Substitutions in a minibinder against a Serratia death-on-curing toxin

Target sequence: MIFLTAEDIAEFNAEIVPHGRQDGSKVEAVANRVLNAYHYENVTDVYRLAALYLIAISHGHIFLDGNKRTAFQSMALFLGINGIALREDAELG

Starting binder sequence: LSEEEEKRIEKEVDEFVKEWRKILEEEFKGLKKKDKKEYEEIMENLLKEIREVKYEFLVEEVLNN

The target was a death-on-curing family toxin from a Serratia type II toxin-antitoxin system. Its largely helical site had a nonpolar middle, including Ala51, Leu54, Ile55, Phe72 and Met75, that extended to the loop residues Ile84 and Leu86. Around this lay the target's Arg33, Tyr47, Arg48, His59, Lys68 and Arg87. The 65-residue binder laid two helices across the site. All structures and binding effects described here were predicted by computation, and none was measured.

The first mutant changed the binder's glutamate 49 to methionine, in helix 2, and predicted affinity was essentially unchanged. Glu49 had formed a salt bridge with target Arg48, but also sat near the negative charge of target Asp45. Methionine gave up both the attraction and the repulsion, which may have offset each other, while still lying against target Tyr47 and Arg48. The starting design was retained.

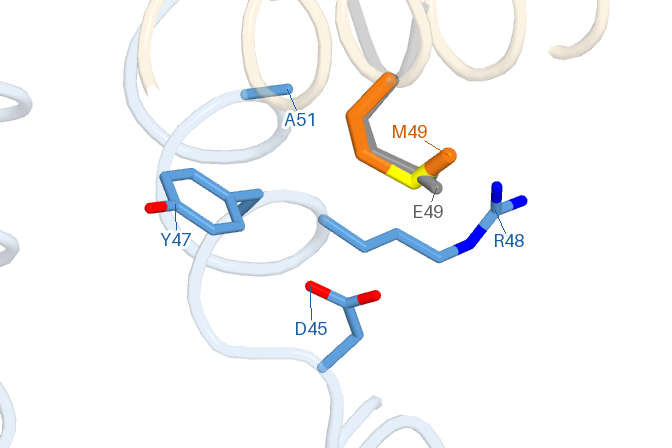
Glutamate 49 to methionine, with the old side chain gray, the new one orange, and target Asp45, Tyr47, Arg48 and Ala51 blue. The close-ups each come from a single predicted structure, whose polar contacts are dashed; a bond that most other predictions lack is treated as absent in the text.

Changing phenylalanine 28 to methionine, in helix 1, together with glutamate 49 to methionine was predicted to diminish binding greatly. The binder's Phe28 had rested against target Phe72, Leu86 and Arg87. The mutant could not be placed reliably on the target, so its contacts were unknown. Since Met49 alone had been neutral, suspicion fell on position 28.

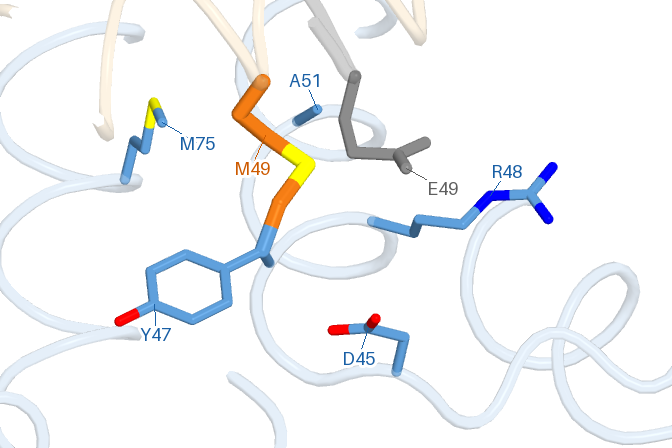
Glutamate 49 to methionine, near target Asp45, Tyr47, Arg48 and Met75.

With leucine 31 changed to valine, in helix 1, predicted affinity was higher. Leucine had touched target Leu86, whereas the shorter valine met the neighboring Arg87, and binder Ile23 drew away from target Lys68. A smaller side chain may have suited this target loop, though the contacts gave no clear reason for the gain. This became the best design so far, and Val31 was carried forward.

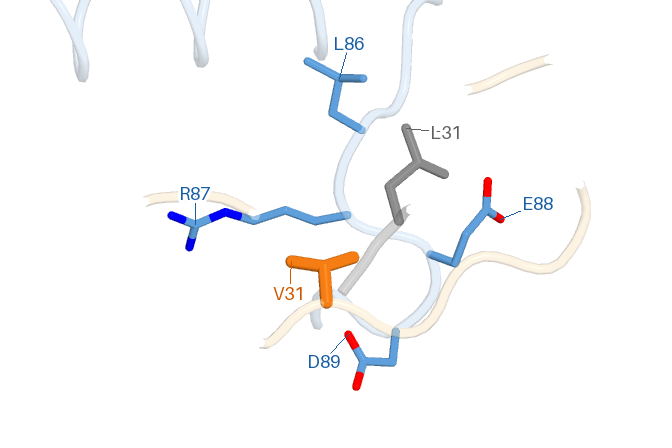
Leucine 31 to valine, with the earlier binder superimposed on the new pose, beside target Leu86, Arg87 and Glu88.

On the Val31 design, phenylalanine 28 to methionine alone had a strongly negative predicted effect. Again no dependable model of the complex emerged. In this version of the binder, the aromatic ring spanning target Phe72, Leu86 and Arg87 apparently provided an anchor that a flexible methionine could not replace.

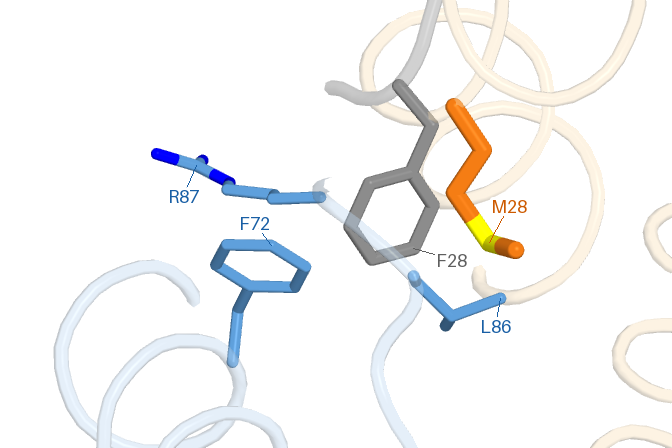
Phenylalanine 28 to methionine, overlaid on the earlier design's pose, with target Phe72, Leu86 and Arg87.

Changing tryptophan 20 to tyrosine, in helix 1, lowered predicted affinity. Like tryptophan, tyrosine lay against target Leu54, Lys68 and Phe72, and it added a hydrogen bond to the Lys68 backbone. Nearby, the binder's Phe16, Glu19 and Ile23 also gained packing. These contacts did not explain the decline, a reminder that an extra hydrogen bond need not be a net gain.

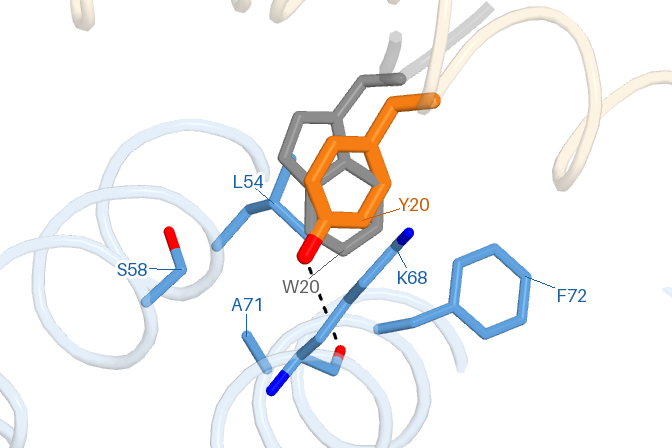
Tryptophan 20 to tyrosine, among target Leu54, Lys68 and Phe72.

The predicted effect of glutamate 49 to alanine was negative. Alanine still touched target Tyr47 and Arg48, but the salt bridge disappeared and binder Val53 lost contact with Arg48, although binder Ile23 returned to target Lys68. Methionine had shed the same charge without penalty, so the loss of side-chain length was the likelier cause.

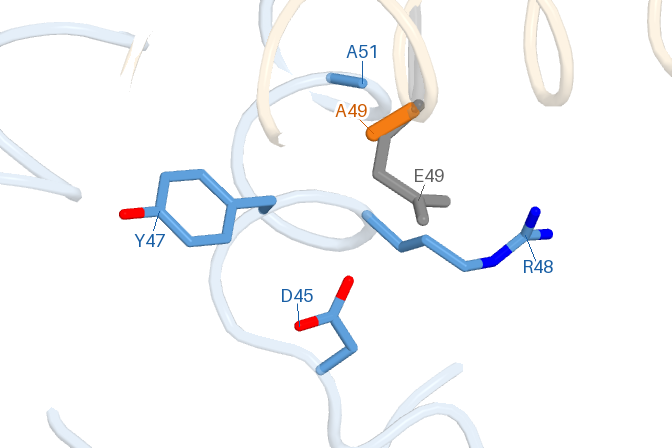
Glutamate 49 to alanine, beside target Asp45, Tyr47 and Arg48.

Pairing glutamate 49 to alanine with leucine 63 to glutamate also gave lower predicted affinity than the best design so far. Position 63, late in helix 2, made no lasting contact with the target as either residue. The salt bridge to target Arg48 and binder Val53's packing on it were again lost, and Ala49 seemed enough to account for the result.

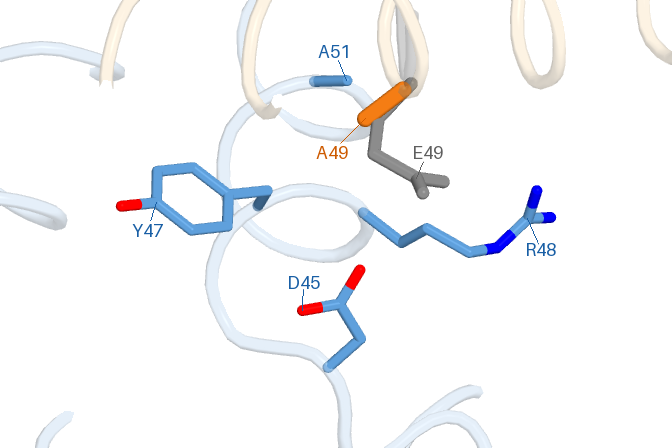
Glutamate 49 to alanine in the double mutant, with target Asp45, Tyr47 and Arg48.

Lysine 32 to arginine, in helix 1, left predicted affinity about where it was. Both side chains were positively charged and only grazed target Glu88, so the interface hardly changed. Lys32 was kept.

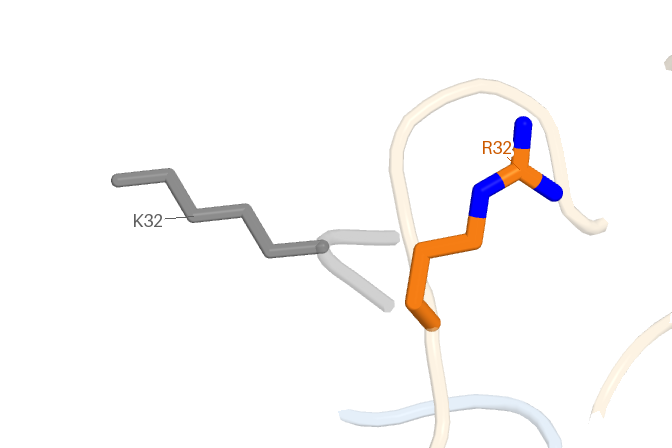
Lysine 32 to arginine, with the earlier binder superimposed on the new pose and no target residue near enough to draw.

Glutamate 49 to methionine, now on the Val31 design, had a neutral predicted effect and was not adopted. Methionine lost the salt bridge but stayed against target Tyr47 and Arg48 and, unlike alanine, preserved the contact between binder Val53 and Arg48. This supported the inference that reach mattered more than charge at position 49.

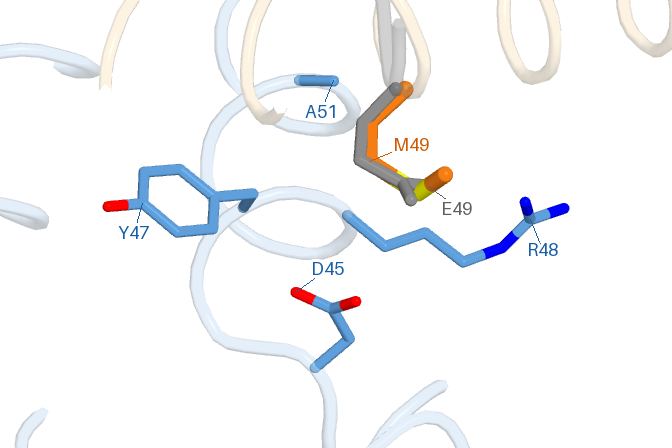
Glutamate 49 to methionine, facing target Asp45, Tyr47, Arg48 and Ala51.

When tryptophan 20 to tyrosine was combined with glutamate 49 to alanine, predicted affinity was much lower. Tyr20 hydrogen-bonded to the backbone of target Lys68 but no longer reached target Phe72, while target Arg48 lost its salt bridge to position 49 and its contact with binder Val53. Each substitution had been unfavorable alone, and disturbing both helices probably compounded the cost.

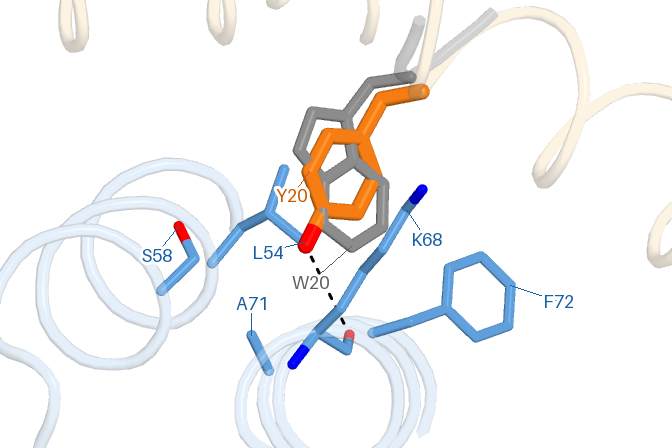
Tryptophan 20 to tyrosine in the double mutant, with target Leu54, Lys68 and Phe72.

Valine 59 to glutamate, in helix 2, made no appreciable difference to predicted binding. Neither residue engaged the target consistently, which may be why a new charge was tolerated. Binder Ile23 and Val31 picked up contacts with target Lys68 and Leu86, respectively, without evident benefit, and Val59 stayed.

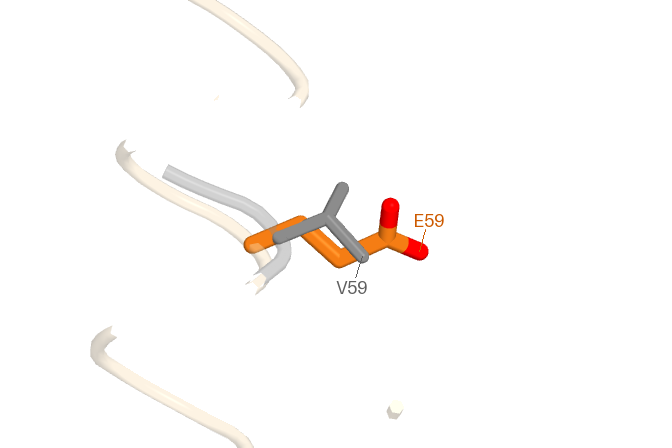
Valine 59 to glutamate, with no target residue close enough to appear.

Lysine 54 to leucine, in helix 2, was predicted to boost binding. The lysine had lain against target Ile55 and hydrogen-bonded to target His59. Leucine gave up that bond and packed against both residues, plausibly covering this patch without the cost of partly burying a charge. Elsewhere, binder Val31 and Lys34 gained contacts with target Leu86 and Glu88, while binder Leu46 and Phe57 lost theirs with target Leu79 and His59. The mutant, carrying Val31 and Leu54, became the best design so far.

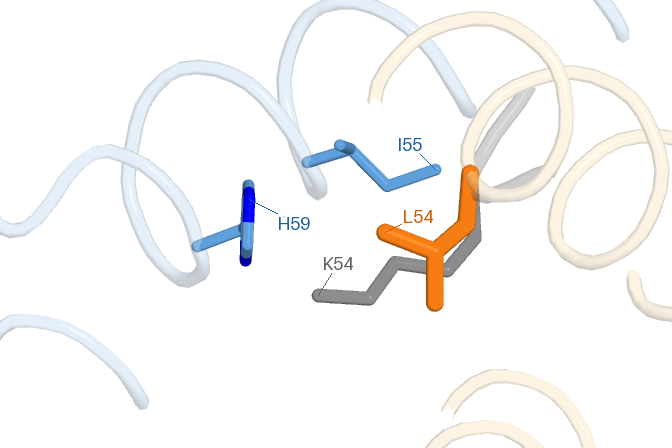
Lysine 54 to leucine, next to target Ile55 and His59.

The next mutant changed phenylalanine 28 to methionine and glutamate 41 to arginine, and the predicted effect was positive. By this stage the binder's Phe28 touched only target Phe72, and methionine settled against target Leu86 instead. In helix 2, Arg41 brushed target Tyr47, where glutamate had made no stable contact. The ring's reduced role may have made it easier to replace than before, or the binder's Leu54 or Arg41 may have steadied the complex. Neither substitution was tested alone on this background, so neither could be given the credit. Both were carried forward in the best design so far.

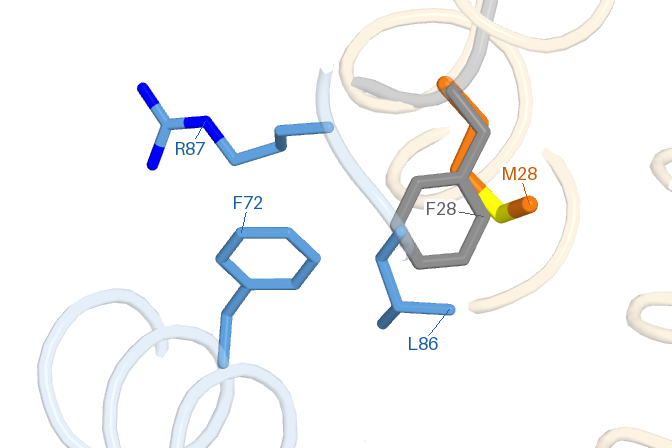
Phenylalanine 28 to methionine, with target Phe72, Leu86 and Arg87.

After isoleucine 23 was changed to valine, in helix 1, predicted affinity was much the same. Isoleucine had only skimmed target Lys68, and valine made similarly faint contact with target Lys68 and Phe72. The extra carbon apparently contributed little, and the substitution was not kept.

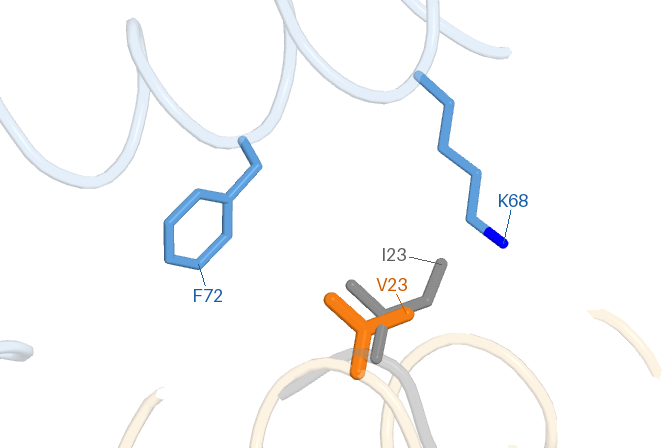
Isoleucine 23 to valine, near target Lys68 and Phe72.

Isoleucine 42 to valine, in helix 2, was likewise predicted to leave binding about unchanged. Either branched, nonpolar side chain could reach target Ile84. Binder Leu46 regained its contact with target Leu79 to no clear advantage, and Ile42 remained.

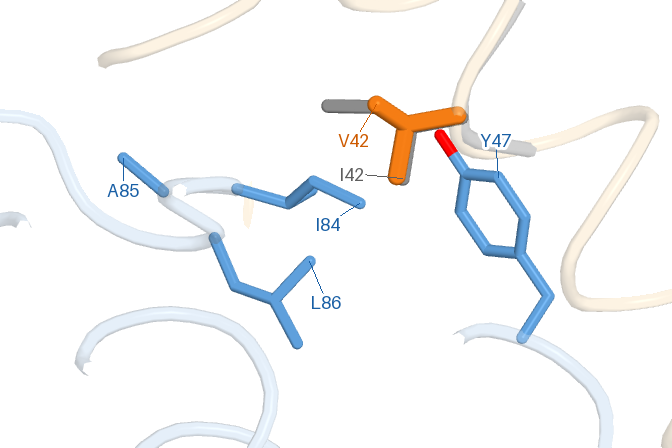
Isoleucine 42 to valine, beside target Tyr47, Ile84 and Leu86.

Two charge reversals, glutamate 27 to arginine and glutamate 44 to lysine, together had a neutral predicted effect. In helix 1, Arg27 lay against target Phe72 as glutamate had, though it brought a positive charge close to target Arg87. Position 44, in helix 2, had no persistent target contact before or after, and binder Trp20 gained one with target Ala71. Any repulsion seemed small or compensated. Neither substitution was retained.

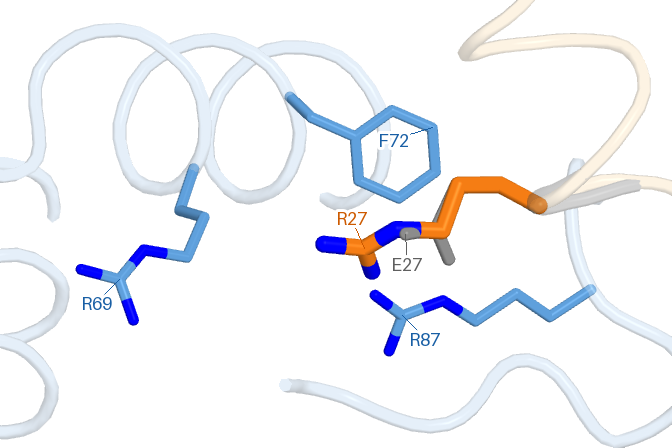
Glutamate 27 to arginine, with target Arg69, Phe72 and Arg87.

With tryptophan 20 changed to leucine, predicted affinity stayed roughly level. Leucine kept the contact with target Phe72 but not those with target Leu54 and Lys68. Its neighbors may have compensated, since binder Phe16 reached target Leu54 and His59, and binder Ile23 met Phe72. Meanwhile binder Phe57 lost its packing on target Arg33, Leu52 and Ala56. A large ring was thus dispensable here, so tyrosine's earlier penalty may have reflected its shape, its hydroxyl or the different background. Trp20 was kept.

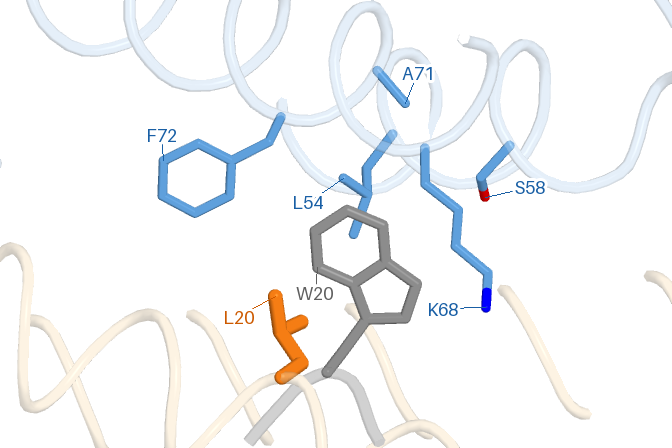
Tryptophan 20 to leucine, among target Leu54, Lys68 and Phe72.

Phenylalanine 16 to tyrosine, made together with glutamate 61 to threonine, was predicted to diminish binding. In helix 1, Tyr16 stayed on target Ile55, reached target His59 and hydrogen-bonded to target Ser58. In helix 2, the shorter Thr61 lost glutamate's hydrogen bond to His59, and binder Phe57 traded target Leu52 and Ala56 for His59. The cost could have come from those losses or from placing a hydroxyl in the interface, as the substitutions were not tested separately.

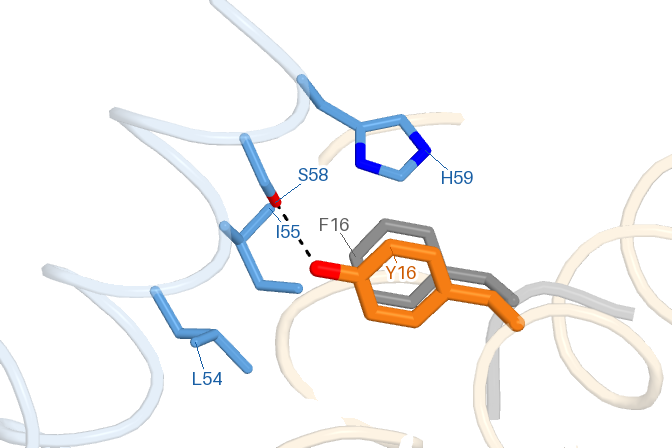
Phenylalanine 16 to tyrosine, beside target Ile55, Ser58 and His59.

Changing the binder's leucine 54 to alanine and leucine 58 to glutamate made predicted affinity far lower. Leucine 54 had covered target Ile55 and His59, whereas alanine scarcely reached Ile55. One helical turn along, Glu58 replaced a glancing contact with a hydrogen bond to His59, and binder Glu60 gained a salt bridge to target Arg33. Binder Phe57 left target Leu52 and met His59. The new polar contacts apparently could not make up for the lost nonpolar packing, although the share of each substitution was unknown.

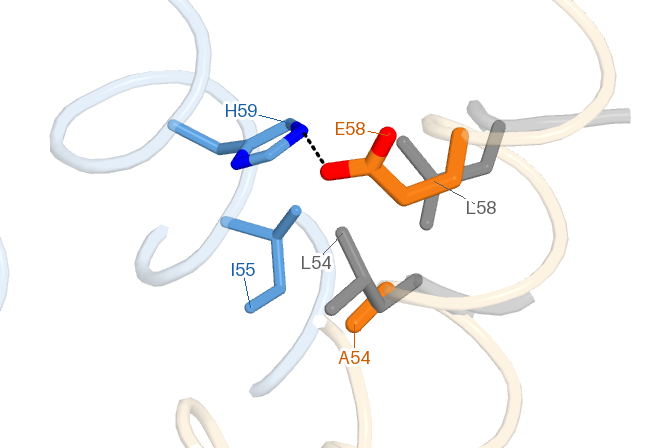
Leucine 54 to alanine and leucine 58 to glutamate, with target Ile55 and His59.

The best design overall combined leucine 31 to valine, lysine 54 to leucine, phenylalanine 28 to methionine and glutamate 41 to arginine. Its predicted affinity was far higher than that of the starting design, and its interface was modelled with confidence.

Final binder sequence: LSEEEEKRIEKEVDEFVKEWRKILEEEMKGVKKKDKKEYERIMENLLKEIREVLYEFLVEEVLNN

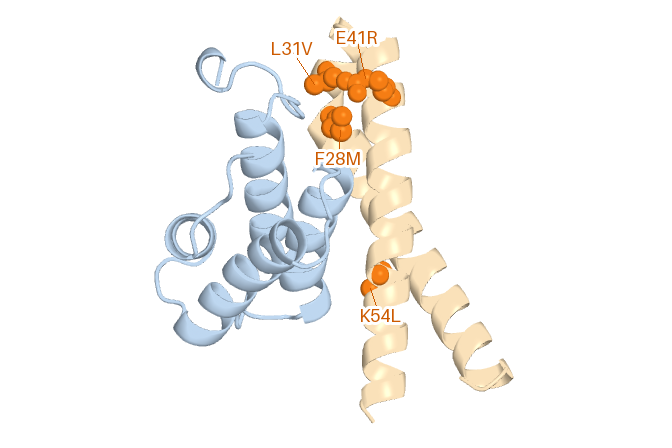
The whole final complex, with the target pale blue, the binder pale orange, and the side chains that differ from the start as orange spheres.

The predictions favored a binder that covered the target's nonpolar middle with nonpolar side chains from both helices. From helix 1, Phe16 lay on target Ile55, Trp20 and Leu24 on target Phe72, and Met28 and the compact Val31 on the target loop at Leu86. From helix 2, Ile42, Leu46, Ile50, Val53 and Phe57 covered the surface from target Ile84 and Tyr47 to Ile55 and Ala56. At binder position 54, leucine against target Ile55 and His59 was preferred to lysine. Around this core, binder glutamates met polar partners: Glu19 with target Lys68, Glu49, Glu52 and Glu56 with target Arg48, and Glu61 with target His59.

The predictions also favored a long side chain at binder position 49, either glutamate or methionine, and tryptophan or, in the final background, leucine at position 20. They argued against alanine at 49, tyrosine at 20, Tyr16 paired with Thr61, and especially Ala54 paired with Glu58, even where these brought new hydrogen bonds. Position 28 depended on its context: phenylalanine was strongly preferred in the early designs, and methionine was favored only in a binder that also carried Leu54 and Arg41.